Researcher: The target is a cyclase from Actinomycetota.

Target sequence: MYTLQIEHGIKDFGMWKAAFDRDPLSRAASGVIGHRISQPVDDSHYVVVELDFNERGQAEQLLANLKSKVWNSPSASPALNGAPQTRILESAR

Starting binder: QYNVTLTAEALSGLSEEDQIYADNVFDWFRSKLASGDISEELMFNFVDMLVDISDFNDDLQEDVEEAIDQVARRRLRRRLRRRLRRRLQ

Backbone model:
């Protein structure tokens, strides 16, 4: 199992959640089998998202599409504040 | 106390995907108002989240204008309406 971990600043959680729920890249069709949304306990203007995949290439492709189609578009990412930090993680034993 | 409504007329002009999005944005806006936020920033964020909906229609425009009329003073209302109407160019 592979996880695309994304974290970045946000202007407002409700704004971010509305955009996330709009699902512009179609998470299920992109191979996402589950997700988790978290915020630091001491920072309500920050989000941590984890997207799970069966195949590493699906995680890599969605990350490329997020960079090229979503995070560079103010209308597609209205709550984004700052540059996203990302990692693709593999389940450890 | 605010009565911010996304009407059935506005919704009927939107795709199902945009109905869900518009519903969520109106829910978010009402939640912020209930918490006491009546800032200029809130009002512009509300308008900016809706103005780029691809099937934006006159009924939705009316609902947004009614919402800002309840909260914003006259000068701010004019600025918000101008921002909202840029979509039509």
């Amino acid at each position: 199992m592979y996880t695309l971990q994304i974290e970045h600043g946000i202007k407002d959680f409700g704004m971010w959640k509305a955009a996330f729920d709009r699902d512009p890249l179609s998470r299920a069709a992109s191979g996402v089998i589950g997700h988790r949304i978290s915020q630091p306990v001491d920072d309500s203007h920050y989000v941590v998202v984890e997207l799970d995949f069966n195949e590493r290439g699906q995680a890599e492709q969605l990350l490329a599409n997020l960079k090229s189609k979503v995070w560079n578009s103010p209308s597609a990412s209205p709550a984004l504040n700052g540059a996203p930090q990302t990692r693709i993680l593999e389940s450890a034993r | 106390q605010y009565n911010v409504t996304l009407t059935a007329e506005a919704l009927s002009g939107l795709s199902e995907e945009d109905q869900i999005y518009a519903d969520n944005v109106f829910d978010w806006f009402r939640s912020k108002l209930a918490s006491g936020d009546i800032s200029e920033e809130l009002m512009f964020n509300f308008v900016d989240m809706l103005v780029d909906i691809s099937d934006f229609n006159d009924d939705l425009q009316e609902d947004v204008e009614e919402a800002i009329d309840q909260v914003a003073r006259r000068r701010l209302r004019r600025r918000l309406r101008r921002r909202l109407r840029r979509r039509l160019q």

Modeller: All structures and binding outcomes here are computed predictions, not measurements.

Researcher: How does binding shift, if at all, with binder glutamate 17 to glutamine and aspartate 52 to asparagine?

Modeller: Predicted binding shifts upward, making this mutant our reference, the design we build on. On helix 2, Glu17 only grazes target Arg22, whereas Gln17 packs against it and hydrogen-bonds to its backbone. On helix 3, Asn52 keeps the packing against target Ser75 and adds hydrogen bonds to Ser75 and Arg22. Either replacement could be responsible.

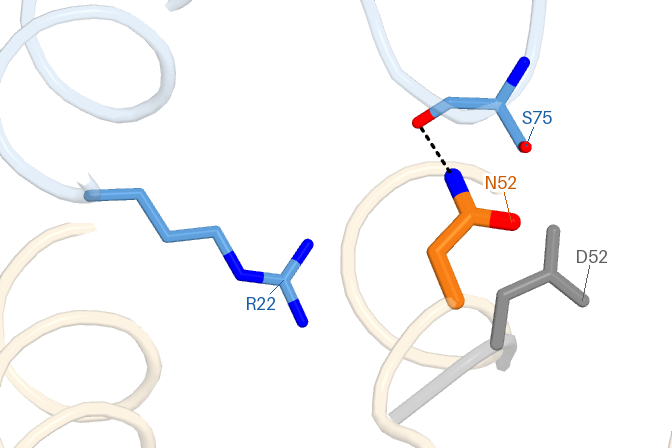
Aspartate 52 to asparagine, with the old side chain gray, the new one orange, and target Arg22 and Ser75 blue. Only one of the repeated predictions is pictured each time, with dashes for its possible hydrogen bonds; some don't hold up in repeat predictions, and the text doesn't count them.

Researcher: Do aspartate 18 to threonine, tyrosine 21 to phenylalanine and asparagine 24 to serine weaken or strengthen binding?

Modeller: They greatly weaken predicted binding, leaving no reliable pose. In the reference, Asp18 forms a salt bridge with target Arg22, Tyr21 rests on target Ala18 and Arg22, and Asn24 brushes the target. Losing the charge pair is a plausible cause.

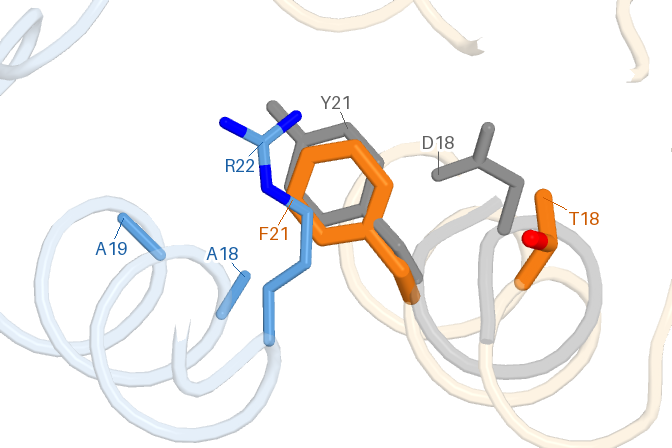
Tyrosine 21 to phenylalanine and aspartate 18 to threonine, beside target Ala18, Ala19 and Arg22.

Researcher: With asparagine 24 to aspartate, lysine 32 to alanine and asparagine 45 to tyrosine, does the binder hold on as well?

Modeller: No, it is predicted to hold far less well, and its placement is uncertain. Alanine cannot reproduce Lys32's salt bridge to target Asp12, and tyrosine may be too bulky where Asn45 meets target Met15.

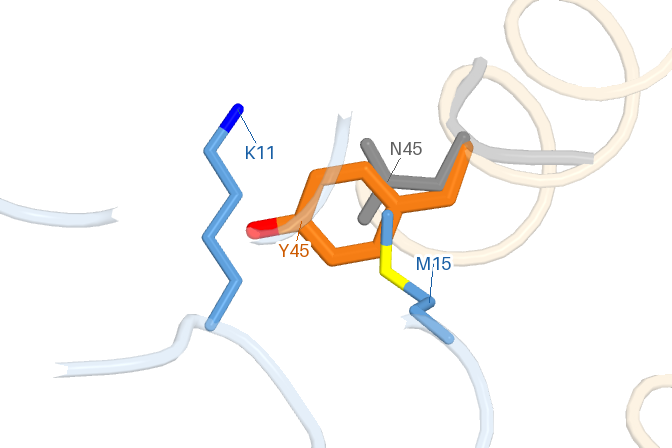
Asparagine 45 to tyrosine, overlaid on the reference pose near target Lys11 and Met15.

Researcher: Do glutamine 17 to valine and asparagine 52 to tyrosine cost us anything?

Modeller: Yes, modelled binding drops. Valine's side chain cannot hydrogen-bond and hardly reaches target Arg22. Tyr52 still lies against target Ser75, but without the hydrogen bonds of Asn52.

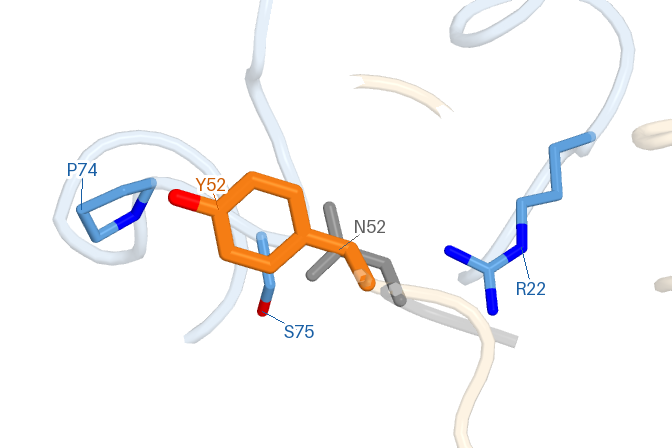
Asparagine 52 to tyrosine, with target Arg22, Pro74 and Ser75.

Researcher: How does binding shift with aspartate 23 to arginine, serine 39 to aspartate and asparagine 52 to aspartate?

Modeller: Sharply downward, in the prediction. Binder positions 23 and 39 make no lasting contact before or after. Asp52 hydrogen-bonds to target Ser75 but loses the backbone bond to target Arg22, which may not explain so large a drop.

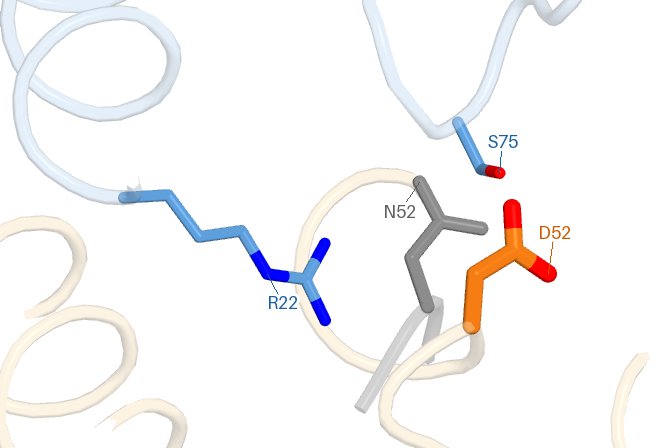
Asparagine 52 to aspartate, with target Arg22 and Ser75.

Researcher: Do tyrosine 21 to methionine and methionine 49 to aspartate weaken or strengthen binding?

Modeller: They weaken computed binding severely, and no dependable pose emerges. Tyr21's ring is gone, and a charge replaces Met49, which packs against target Met15 and Pro78. Burying a carboxylate against those nonpolar residues is probably costly.

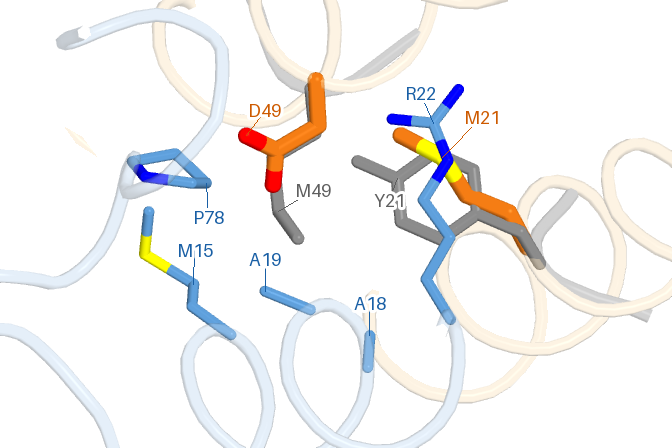
Methionine 49 to aspartate and tyrosine 21 to methionine, overlaid on the reference pose near target Met15, Ala18, Arg22 and Pro78.

Researcher: Does a mutant with tyrosine 21 to isoleucine and asparagine 45 to isoleucine hold on as before?

Modeller: No, its predicted hold is far weaker, with no clear placement. Branched isoleucine may cover target Ala18 and Arg22 less well than a flat ring, or fit target Met15 less well than Asn45.

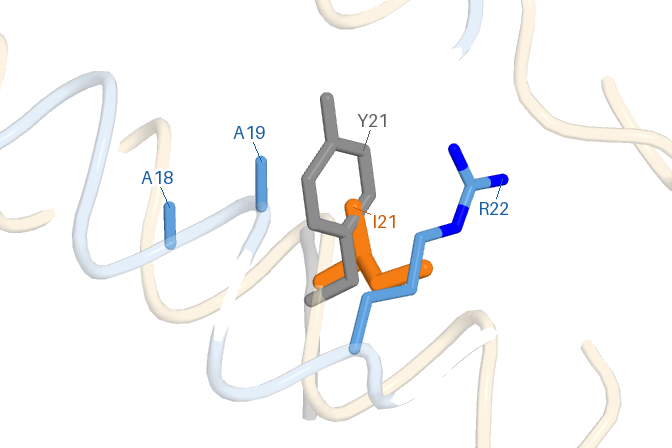
Tyrosine 21 to isoleucine, overlaid on the reference pose near target Ala18, Ala19 and Arg22.

Researcher: Is there a cost to aspartate 18 to glutamate with asparagine 24 to alanine?

Modeller: Yes, a large predicted loss, without a trustworthy pose. Glutamate keeps the charge, but its extra length may misalign the salt bridge with target Arg22. Losing Asn24's light contact with target Ala18 and Asp21 could also matter.

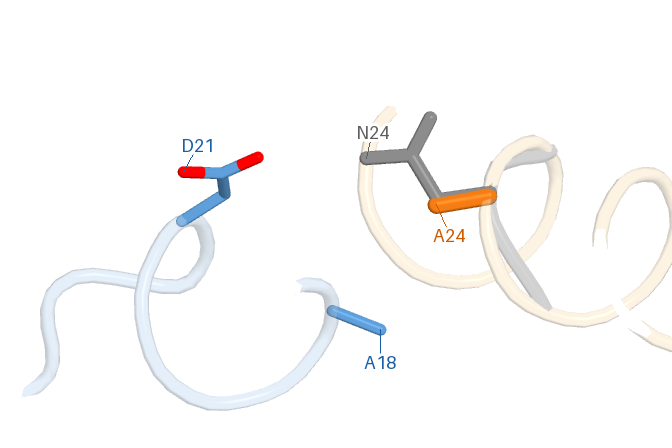
Asparagine 24 to alanine, overlaid on the reference pose near target Ala18 and Asp21.

Researcher: Does binding shift with glutamine 17 to asparagine and methionine 49 to tyrosine?

Modeller: Modelled binding shifts far downward, and the pose is unresolved. The shorter amide may miss the backbone of target Arg22, while a rigid ring may not fit where flexible Met49 meets target Met15 and Pro78.

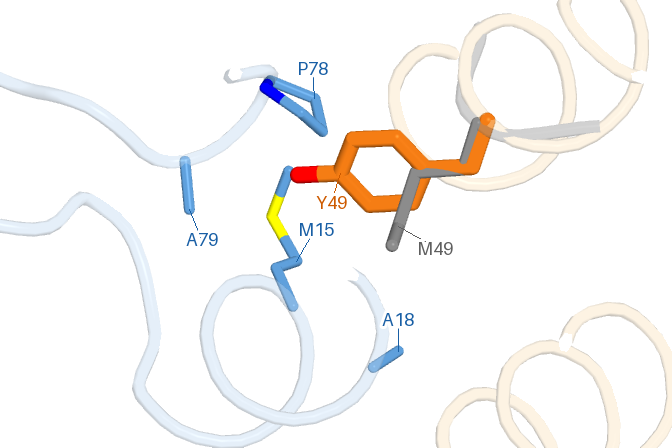
Methionine 49 to tyrosine, overlaid on the reference pose near target Met15 and Pro78.

Researcher: Do aspartate 23 to arginine and asparagine 52 to serine weaken or strengthen binding?

Modeller: They strengthen predicted binding, and this becomes the reference. Ser52 gives up Asn52's contacts with target Ser75, but keeps the backbone hydrogen bond to target Arg22 and also bonds to it through its small hydroxyl side chain. Binder Arg23 has no steady contact, though it may contribute indirectly.

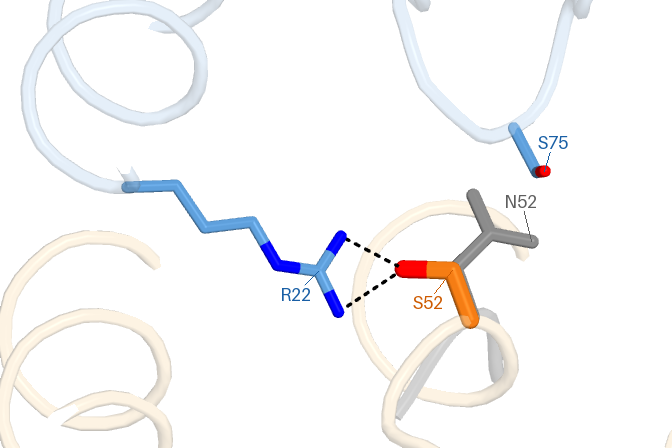
Asparagine 52 to serine, with target Arg22 and Ser75.

Researcher: With glutamine 17 to glutamate and isoleucine 53 to tyrosine, does it hold on as well?

Modeller: No, far less well in the model. Loop residue Tyr53 gains hydrogen bonds to target Arg22 and Ser75 and packs against Arg22, which Ile53 only skims. However, binder positions 17 and 52 both lose their bonds to that arginine, and the new contacts apparently do not compensate.

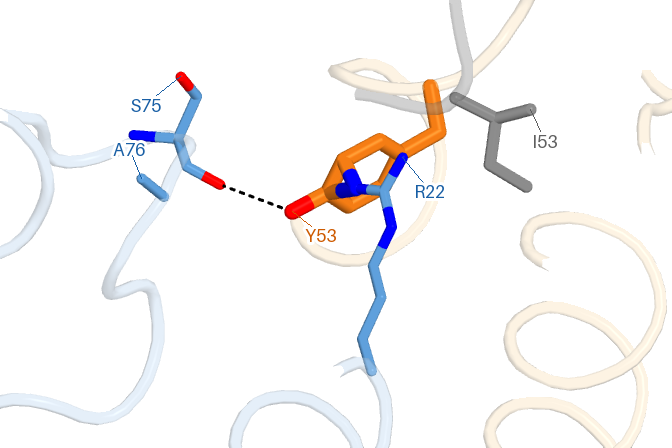
Isoleucine 53 to tyrosine, with target Arg22, Ser75 and Ala76.

Researcher: Do serine 52 to aspartate and glutamate 62 to aspartate cost us anything?

Modeller: Yes, predicted binding falls. Despite its negative charge, Asp52 trades serine's bonds to target Arg22 for contacts with target Ser75. Position 62, on binder helix 4, stays out of steady contact.

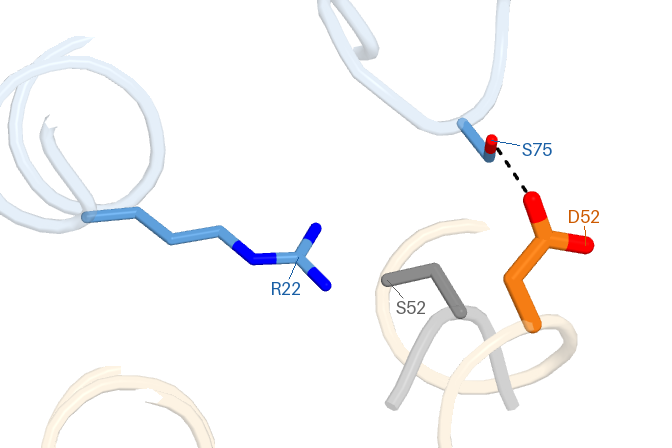
Serine 52 to aspartate, with target Arg22 and Ser75.

Researcher: How does binding shift with serine 12 to glutamate, asparagine 24 to glycine and serine 35 to alanine?

Modeller: Upward, by prediction, so all three enter the reference. Binder positions 12 and 35 make no steady contact, and Gly24 just brushes target Ala18. Elsewhere, Ile20 gains packing against target Asp21 and Tyr21 against target Ala19, while Ser52 loses its bonds to target Arg22. Removing Asn24's side chain may let helix 2 settle closer, but no mutant isolates that.

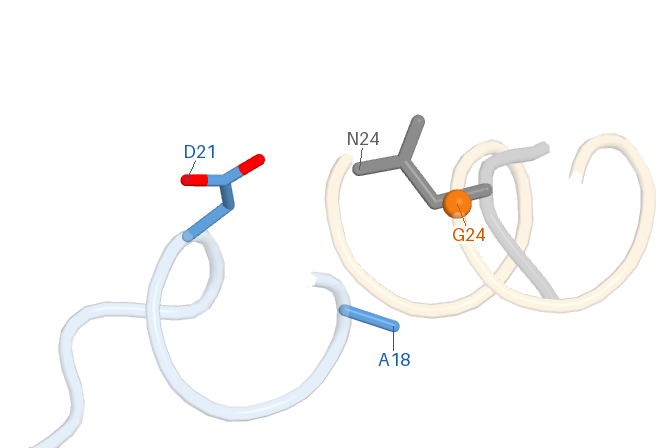
Asparagine 24 to glycine, with target Ala18 and Asp21.

Researcher: Do serine 31 to aspartate and glutamate 62 to aspartate weaken or strengthen binding?

Modeller: Neither; computed binding is about steady, and the reference stays. Neither position engages the target consistently, before or after.

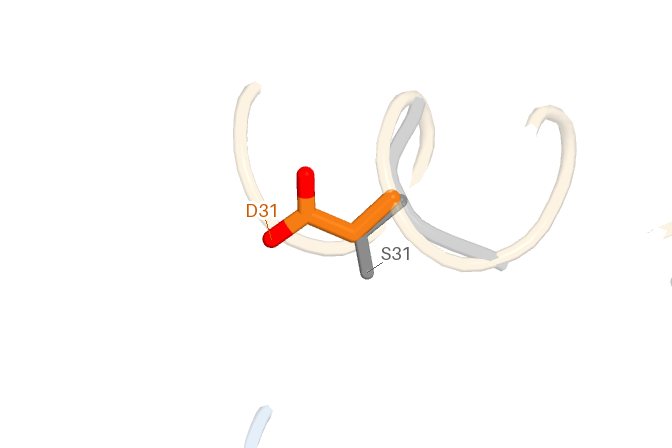
Serine 31 to aspartate, with no target residue close enough to draw.

Researcher: With tyrosine 21 to phenylalanine and asparagine 45 to arginine, does it still hold on?

Modeller: Yes, about as well in the prediction, though neither replacement is kept. Phe21 covers target Ala18, Ala19 and Arg22 as tyrosine does, suggesting the hydroxyl is dispensable. Arg45, like asparagine, lies against target Met15.

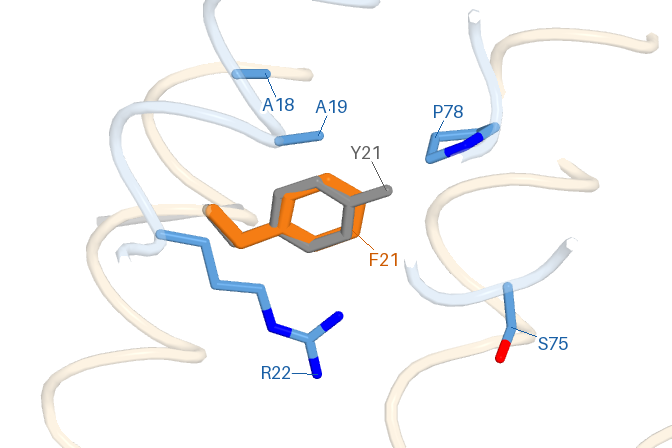
Tyrosine 21 to phenylalanine, with target Ala18, Ala19 and Arg22.

Researcher: Do aspartate 18 to leucine and asparagine 45 to isoleucine cost any binding?

Modeller: Yes, the predicted loss is large, with no reliable placement. Leucine cannot form the salt bridge to target Arg22, and isoleucine may sit poorly against target Met15.

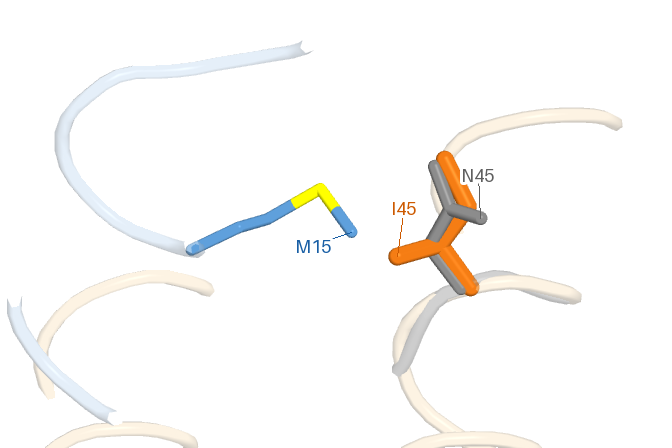
Asparagine 45 to isoleucine, overlaid on the reference pose near target Met15.

Researcher: How does binding shift with isoleucine 20 to tyrosine and valine 25 to isoleucine?

Modeller: Steeply downward in the model, leaving the pose uncertain. Ile20 rests against target Asp21 and Val25 grazes target Ala18, so larger side chains may push the helices apart.

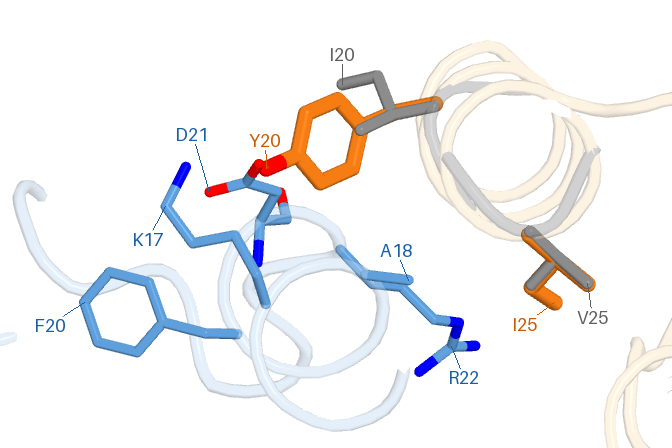
Isoleucine 20 to tyrosine and valine 25 to isoleucine, overlaid on the reference pose near target Ala18 and Asp21.

Researcher: Which design is best overall?

Modeller: The current reference, carrying Glu12, Gln17, Arg23, Gly24, Ala35 and Ser52. It has a confidently modelled interface and is predicted to bind far better than the start.

Its sequence: QYNVTLTAEALEGLSEQDQIYARGVFDWFRSKLAAGDISEELMFNFVDMLVSISDFNDDLQEDVEEAIDQVARRRLRRRLRRRLRRRLQ

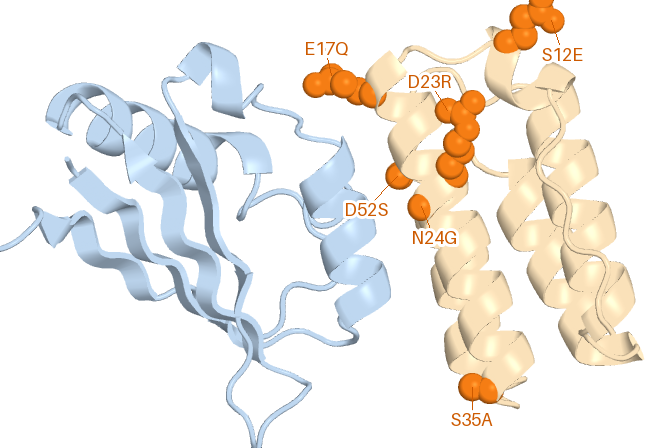
The final complex, with the target pale blue, the binder pale orange and side chains that differ from the start as orange spheres.

Researcher: What does this target want from a binder?

Modeller: The predictions favor nonpolar packing flanked by salt bridges, from binder Asp18 to target Arg22 and binder Lys32 to target Asp12. Between them, an aromatic ring at 21 covers target Ala18, Ala19 and Arg22, while Ile20 meets target Asp21. Binder Trp28, never replaced, hydrogen-bonds to target Asp12 and covers Gly14 and Met15. Flexible Met49 and either asparagine or arginine at 45 also pack against target Met15.

At the edge, they favor neutral polar side chains: Gln17, which ends up bonded to the backbone of target Asp23, and Ser52, against target Ser75. Glycine fits at binder position 24. They argue against replacing Asp18, losing the ring at 21, acids at 17, 49 or 52, isoleucine or tyrosine at 45, and extra bulk at 20, 25, 49 or 53. Every mutant combines replacements, so these preferences remain inferences.